# Mutating a minibinder against a DUF2867 domain-containing protein

The surface that this binder covers on its target, a DUF2867 domain-containing protein, is built from strands, helices and the loops between them. The helices present mostly hydrophobic side chains, while the strands and loops mix these with acidic and basic ones. The binder has 64 residues, arranged as an N-terminal loop followed by three helices.

Target sequence: MRKIGHTREVPCPRESLVADWLVDADLADAFAIRIPEHAAAQGILHLARCVLGHPPVWFKGLISLRDILVAGLNIKTSRRLRGDAEADDADHIDFFRVLAVSENEVIIGEDDRHLDFRGSVLIRPVPGRAEAELIATTVVHCHNRLGKAYLMIIAPFHRLVIRSNLARAAARGWTQ

Starting binder: QPVRWYPTSESPEAKRRRFIRFLRKRGWSREEAEAAADLLEKAAGDPDGASLLYKAVLYLMYAA

Co-folded model of the target and the binder:
Amino acid sequence: MRKIGHTREVPCPRESLVADWLVDADLADAFAIRIPEHAAAQGILHLARCVLGHPPVWFKGLISLRDILVAGLNIKTSRRLRGDAEADDADHIDFFRVLAVSENEVIIGEDDRHLDFRGSVLIRPVPGRAEAELIATTVVHCHNRLGKAYLMIIAPFHRLVIRSNLARAAARGWTQ
Amino acid sequence: QPVRWYPTSESPEAKRRRFIRFLRKRGWSREEAEAAADLLEKAAGDPDGASLLYKAVLYLMYAA
Repeated sequence: MRKIGHTREVPCPRESLVADWLVDADLADAFAIRIPEHAAAQGILHLARCVLGHPPVWFKGLISLRDILVAGLNIKTSRRLRGDAEADDADHIDFFRVLAVSENEVIIGEDDRHLDFRGSVLIRPVPGRAEAELIATTVVHCHNRLGKAYLMIIAPFHRLVIRSNLARAAARGWTQ
Repeated sequence: QPVRWYPTSESPEAKRRRFIRFLRKRGWSREEAEAAADLLEKAAGDPDGASLLYKAVLYLMYAA
């Protein structure tokens, strides 16, 4: 059985900056993957970008959400060769706002009227080995019924997305 | 040393701007992105309530 590149669900790490958030959470889960020494050495911000900055492309053949919205709004589309790709800045990874960075952990998240969420990407040393574990933790607190409904709908997709992101980052050799 | 935390919430206007910026990064024109934001705000009934719809659309586009 291959150990590197396999994701597994683990208990939410108690050493995480979001550990106090686990109490009474509407969702709290964590997925881990073993990473080689060279990946761990690249630093936590690099690893977080590898995991979160390369979204999956599962349904390439499906109708584009853009095309549906544009058709419904009856606006003239302009064909752009895609906007200029912007380099990730320190405040965001893709659309996720970075809330905190430590030596071994990056926190993304957002609070709003319906729910507060936190995502964590954390490096955990493996005792006696040069390898480490990378743990992606998600914690959500809902504030109203709409927030809970949203969470119930997206929670299974969230698990698939996070596991896919970890596995694909490993398959790319932890490169951006 | 204590870890520095950045603010965890944004104004409705900032959330709208971030939604528009994301769509623009994905190749949407300004007009298209603003129209999409207007649609979601109208559907939600107010700009502050639109944050959930922004999340839904961003995540669907992220995961697709």

All structures and outcomes here are computed predictions, and none has been confirmed by experiment. Each trial mutates the binder and is compared with the parent, meaning the best design up to that point.

## P7W/K15H

Problem: How does the starting design fare with P7W in its N-terminal loop and K15H in helix 1?

Solution: It is predicted to bind worse. In the parent, the backbone of Pro7 hydrogen-bonds to target Arg97, while Lys15 forms a salt bridge with target Glu110 and a hydrogen bond to the backbone of target Asp111. Histidine, shorter and mostly neutral, probably cannot do both jobs. The variant has no reliable placement on the target, and neither mutation can be singled out.

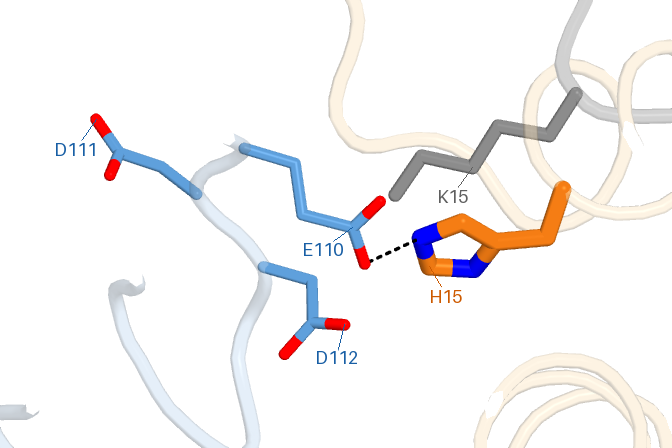
K15H near target Glu110, Asp111 and Asp112, with the old side chain gray, the new one orange and target residues blue. The close-ups each come from a single predicted structure, whose polar contacts are dashed; a bond that most other predictions lack is treated as absent in the text.

## P7L

Problem: What happens when P7L is the only mutation?

Solution: Predicted binding is worse, and the model settles on no clear pose. Pro7 bonds to target Arg97 through its backbone, so its ring may matter mainly for holding the loop in shape. Neither leucine nor tryptophan offers that restraint.

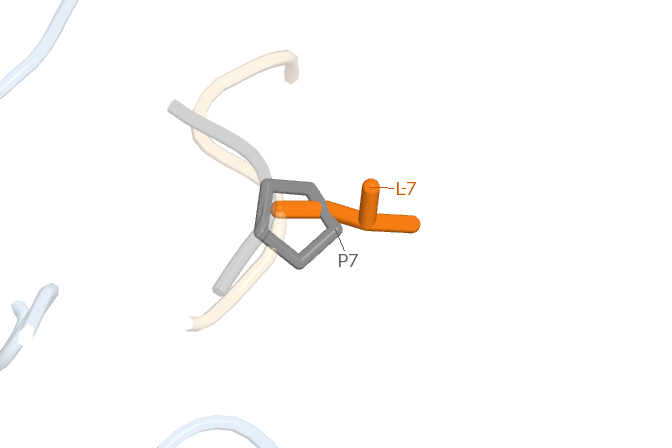
P7L, with no target residue close enough to be drawn.

## A56M/Y62F

Problem: What does A56M/Y62F in helix 3 do to the design?

Solution: The variant is predicted to bind worse. The parent's Ala56 touches target Tyr150. Its Tyr62 lies among target Pro55, Asp94, Phe95, Phe96 and Val161, hydrogen-bonding to target Asn165 and the backbone of target Leu52. Phenylalanine lacks the hydroxyl for these bonds, a plausible cost, although the new pose is uncertain and methionine may contribute.

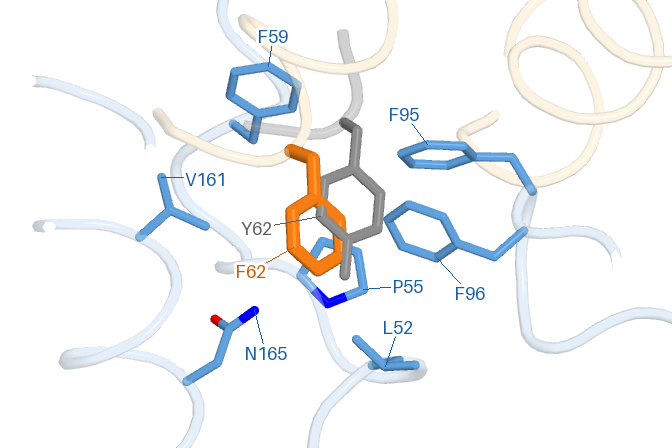
Y62F among target Leu52, Pro55, Phe95, Phe96, Val161 and Asn165.

## T8E/P12R

Problem: How does T8E/P12R, adding one charge of each sign, compare with the parent?

Solution: Worse binding is predicted, with no dependable pose. Thr8 rests against target Leu99 and Arg118 and hydrogen-bonds to target Asp111 through both backbone and side chain. A glutamate there would probably repel that aspartate. Pro12 has no steady target contact, though replacing it could affect the start of helix 1.

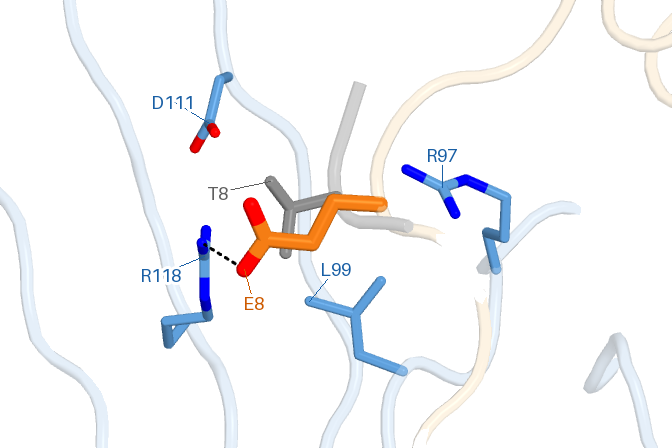
T8E beside target Arg97, Leu99, Asp111 and Arg118.

## K15Y/E32R

Problem: What follows from K15Y/E32R, in helices 1 and 2?

Solution: The pair is predicted to bind worse. It removes the charges behind two salt bridges, Lys15 to target Glu110 and Glu32 to target Arg66, and the new arginine would face a like charge. Either change could be responsible, and the variant's position is too uncertain to show new contacts.

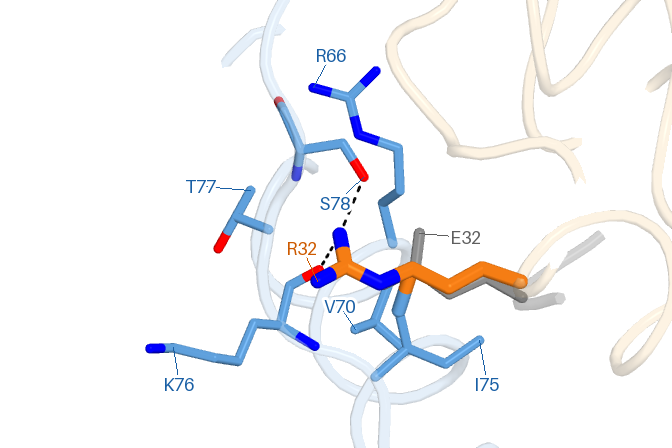
E32R near target Arg66, Val70, Ile75 and Thr77.

## T8E/K55A

Problem: What is the outcome when T8E is combined with K55A?

Solution: This variant is also expected to bind worse, and it cannot be placed reliably. In helix 3 of the parent, Lys55 bridges target Glu110 and Asp112 while lying against target Leu115 and Tyr150. Alanine has neither the charge nor the reach. Both T8E variants rank below the parent, but neither isolates that mutation.

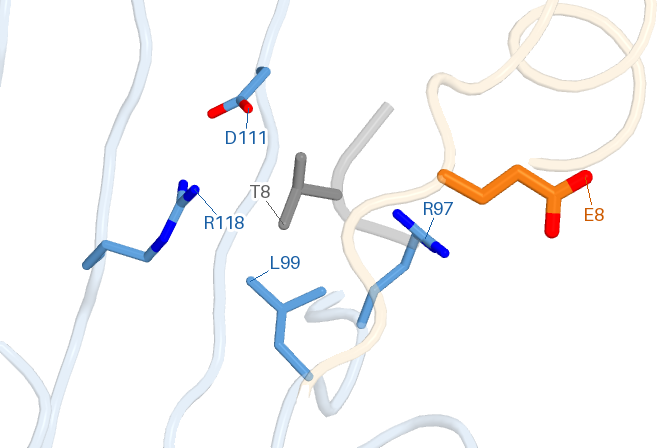
T8E laid onto the parent's pose, with target Arg97, Leu99, Asp111 and Arg118.

## S9T/A56L

Problem: How does the design respond to S9T/A56L, which enlarges two small side chains?

Solution: It is predicted to bind far better, and this variant becomes the parent. Thr9 touches target Asp111 as serine does, and Leu56 keeps alanine's partner, target Tyr150. Leucine may cover that ring more fully, and branched threonine may steady the loop, but their shares cannot be separated.

Elsewhere, Lys15 gains a salt bridge to target Asp112, while some contacts disappear, including the bridge from Asp46 to target Arg113. The contacts alone do not explain so large a gain.

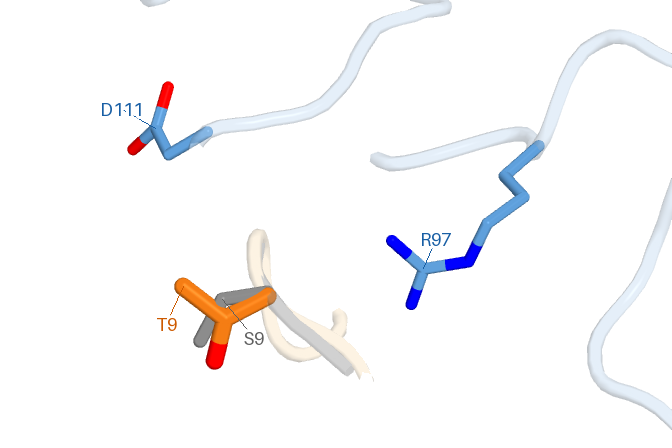
S9T beside target Arg97 and Asp111.

## R16K/Y59S

Problem: With S9T/A56L carried forward, what does R16K/Y59S do?

Solution: Predicted binding becomes far worse, and no clear pose emerges. In the parent, Tyr59 lies against target Ile154 and Phe157 and hydrogen-bonds to the backbone of target His158. Serine is probably too small to fill that space. R16K keeps a positive charge near target Arg80, which makes Y59S the likelier cause.

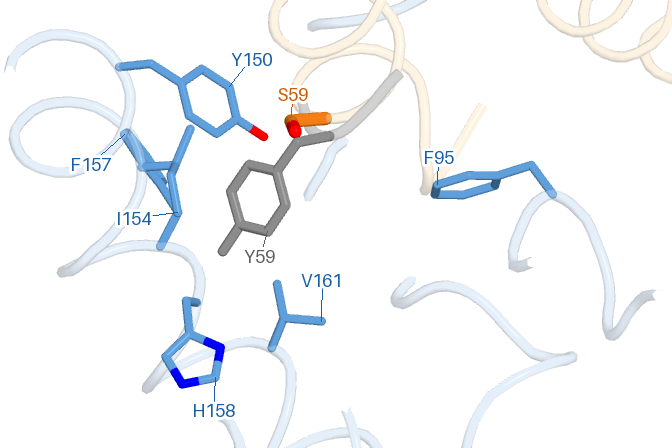
Y59S near target Ile154, Phe157, His158 and Val161.

## Y59E

Problem: How does Y59E fare on its own?

Solution: It is predicted to bind far worse, again without a trustworthy placement. Glutamate is longer than serine but would bring a charge to a largely hydrophobic patch. Both results suggest that position 59 needs a large ring to cover the target's helical surface.

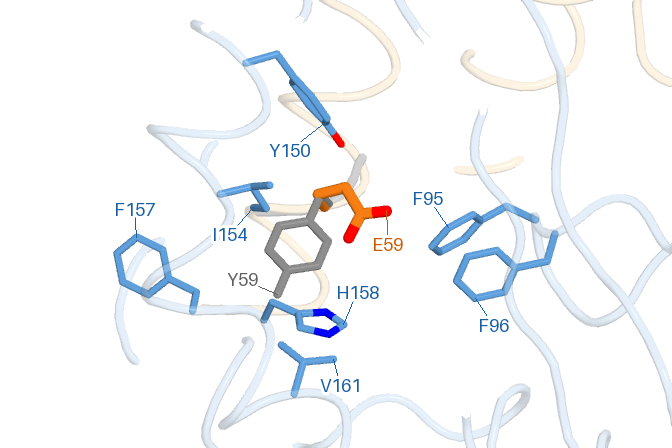
Y59E among target Phe95, Tyr150, Ile154, Phe157 and His158.

## L39A/D48S

Problem: What is the effect of trimming two side chains with L39A/D48S?

Solution: Far worse binding is expected. In the parent, Leu39 of helix 2 meets target Leu73, and Asp48 of helix 3 forms a salt bridge with target Arg113 and a backbone hydrogen bond to target His114. The mutations presumably give up both hydrophobic contact and charge pairing, though the variant's pose is unresolved and either loss could dominate.

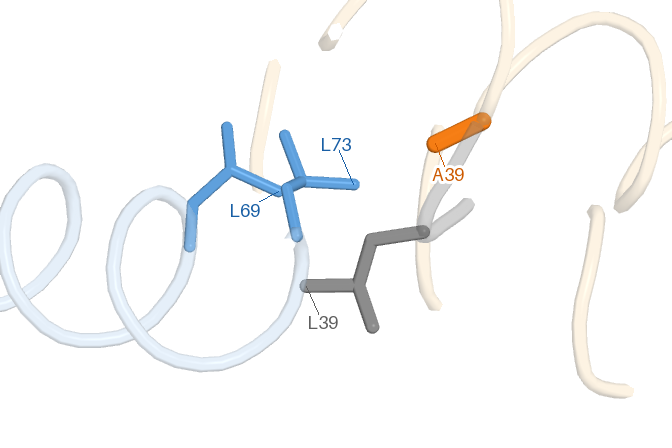
L39A beside target Leu69 and Leu73.

## R4Y/T8H

Problem: What happens when R4Y/T8H puts two rings into the N-terminal loop?

Solution: The design is predicted to bind far worse and has no settled pose. Arg4 only grazes the target strand around Ala100, whereas Thr8 fits against target Leu99 and hydrogen-bonds to target Asp111. Histidine, like glutamate, may be too large for that spot, although position 8 never changes alone.

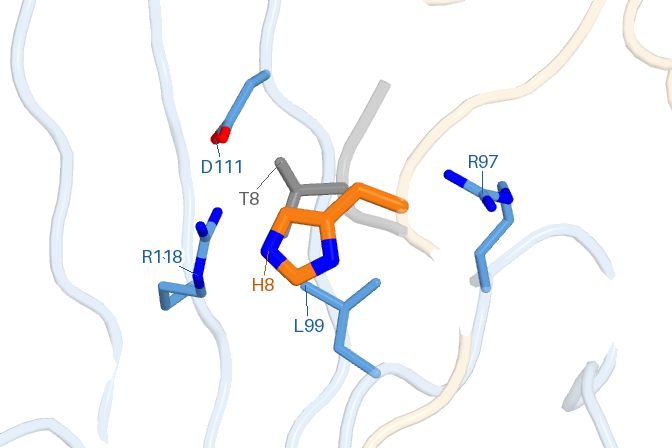
T8H near target Arg97, Leu99, Asp111 and Arg118.

## L58A

Problem: What does L58A, a smaller hydrophobic residue in helix 3, do?

Solution: The variant is predicted to bind far better and becomes the parent. Ala58 still touches target Phe95, as leucine does. Meanwhile Arg18 gains packing against target Phe95, Tyr62 loses it, and Leu56 reaches target Ile153. One reading is that leucine crowds the phenylalanine, and a methyl group lets the neighboring binder residues settle more comfortably.

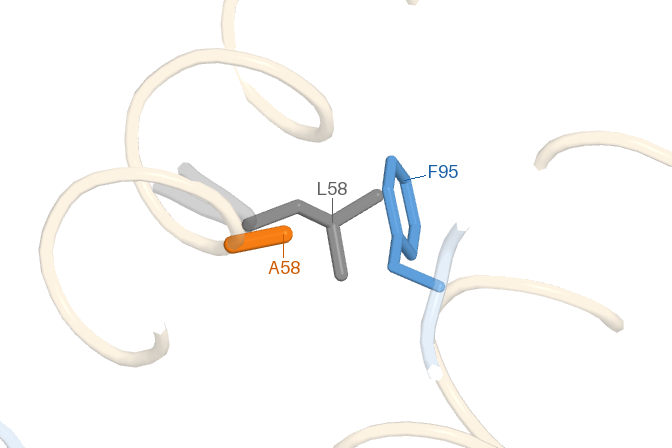
L58A beside target Phe95.

## R21Y/R24V

Problem: With L58A now included, how does R21Y/R24V in helix 1 compare?

Solution: Its predicted binding is far worse. Arg21 barely reaches an acidic target loop, and Tyr21 adds a hydrogen bond to the backbone of target Ala87 there. Val24, however, loses the salt bridge from Arg24 to target Glu86 and finds no steady partner. Removing positive charge beside this loop probably outweighs the new bond.

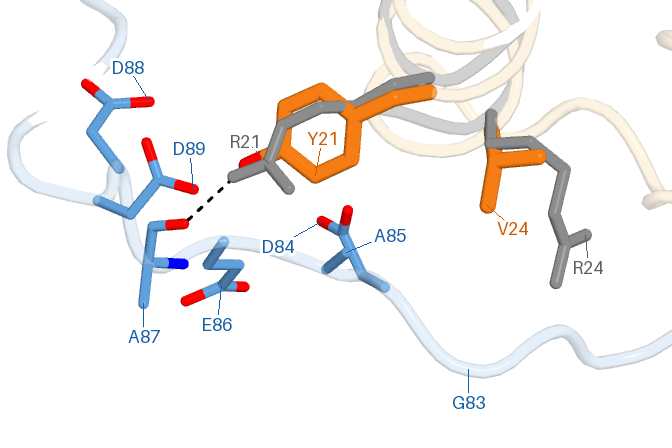
R21Y/R24V along the target stretch from Gly83 to Asp89, including Glu86 and Ala87.

## E10D

Problem: How does E10D, the same charge on a shorter side chain, affect the design?

Solution: It makes predicted binding far worse. Like Glu10, Asp10 forms a salt bridge with target Arg97 and sits near the like charge of target Glu110. The visible loss is elsewhere, in the hydrogen bond from Arg18 to the backbone of target Phe95. A shorter reach may strain this network, but the contacts explain little of so large an effect.

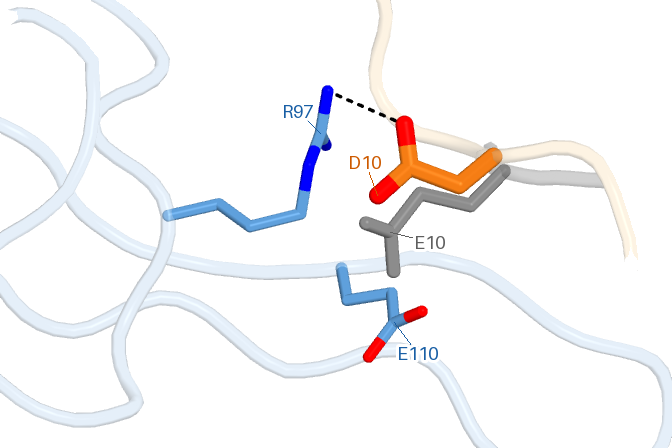
E10D with target Arg97 and Glu110.

## L52D

Problem: What comes of placing an acid in helix 3 with L52D?

Solution: The result is predicted to bind far worse. The binder's Leu52 nestles against target His114, Leu146 and Tyr150. Asp52 hydrogen-bonds to the backbones of target His114 and Leu115, but leaves Leu146 and sits near the negative target Asp112. Ser51 gains hydrogen bonds, while Asp48 and Lys55 lose contacts. The new polar bonds apparently cannot repay the repulsion and lost hydrophobic packing.

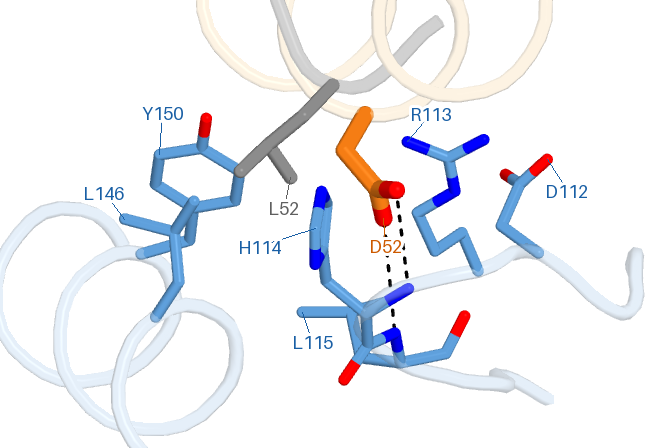
L52D among target Asp112, His114, Leu115, Leu146 and Tyr150.

## R18L/A63L

Problem: How does the parent change with two more leucines, R18L/A63L?

Solution: Modelled binding is far worse. Leu18 still touches target His92 and Phe95, but lacks arginine's salt bridge to target Glu110 and its hydrogen bond to the Phe95 backbone. Leu63 packs against target Phe59, Phe157 and Val161, where alanine makes little contact, yet Tyr62 loses its hold on target Val161 and Asn165. Either mutation could account for the drop.

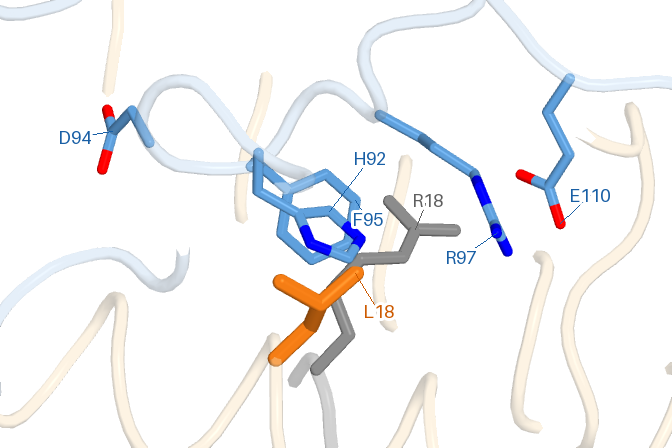
R18L near target His92, Phe95, Arg97 and Glu110.

## L52F

Problem: What about an aromatic ring at binder position 52, through L52F?

Solution: This is predicted to bind far worse. Phe52 keeps leucine's partners, target His114, Leu146 and Tyr150, but contacts shift in the binder's N-terminal loop. Arg4 and Tyr6 gain some, while Trp5 and Thr8 lose their packing against target Leu99. The larger ring may alter how the whole binder sits. Together with L52D, this suggests that both shape and hydrophobicity matter here.

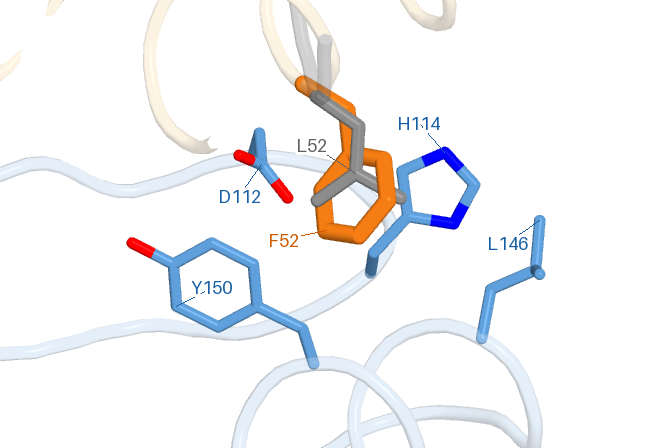
L52F beside target Asp112, His114, Leu146 and Tyr150.

## I20V/A36F

Problem: Where does I20V/A36F, in helices 1 and 2, rank?

Solution: It is predicted to bind about equally well, so the parent stays. Neither residue at position 20 has a steady target contact. Ala36 only brushes target Leu73, whereas Phe36 reaches target Leu65 and Leu69. Leu39 loses its contact with target Leu73, however, so one hydrophobic contact may simply replace another.

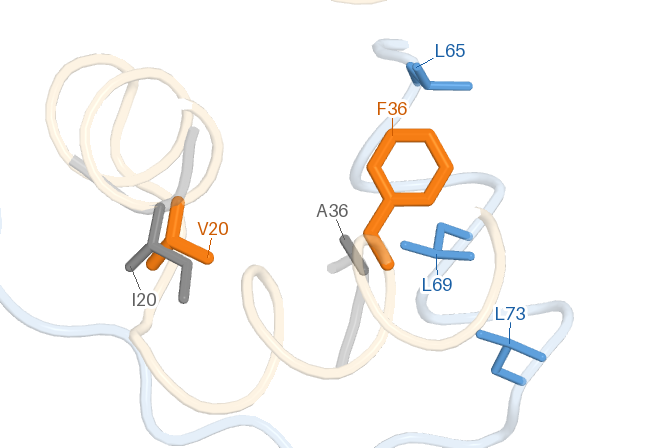
I20V/A36F, with target Leu65, Leu69 and Leu73.

## S9T/A56L/L58A and what the target asks of a binder

The best design of the series carries S9T/A56L/L58A. It is predicted to bind far better than the start, with a confidently modelled interface.

Final binder: QPVRWYPTTESPEAKRRRFIRFLRKRGWSREEAEAAADLLEKAAGDPDGASLLYKLVAYLMYAA

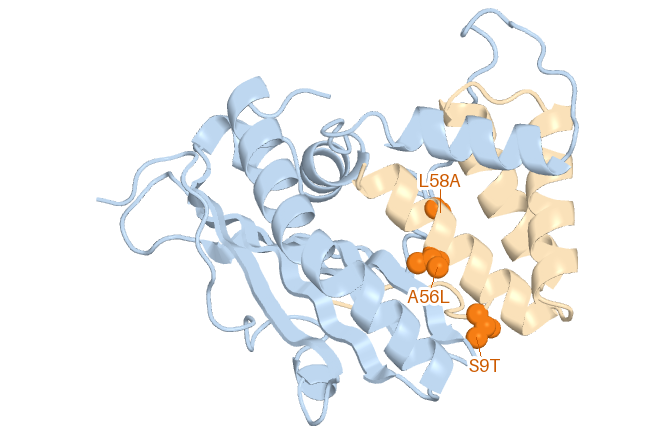
The final complex, with the target pale blue, the binder pale orange and the side chains of S9T/A56L/L58A as orange spheres.

Along the target's strands, the predictions favor a binder loop that makes backbone hydrogen bonds to target Leu99 and Asp111, with proline at position 7, threonine at 8 and the full length of glutamate at 10.

In helix 3, they favor side chains sized to each site: leucine at 52, a small alanine at 58 against target Phe95, and tyrosine at 59. Leu56 against target Tyr150 is supported jointly with Thr9. The case for the hydrogen-bonding Tyr62, and for Leu39 in helix 2, also rests on paired mutations.

Around these sites, the predictions favor complementary charges, again judging from paired mutations: binder Arg18, Arg24 and Lys55 opposite target Glu110, Glu86 and Asp112, and binder Glu32 and Asp48 opposite target Arg66 and Arg113. They argue against acids at 52 or 59, extra bulk at 52 or 58, and giving up salt bridges in exchange for added packing.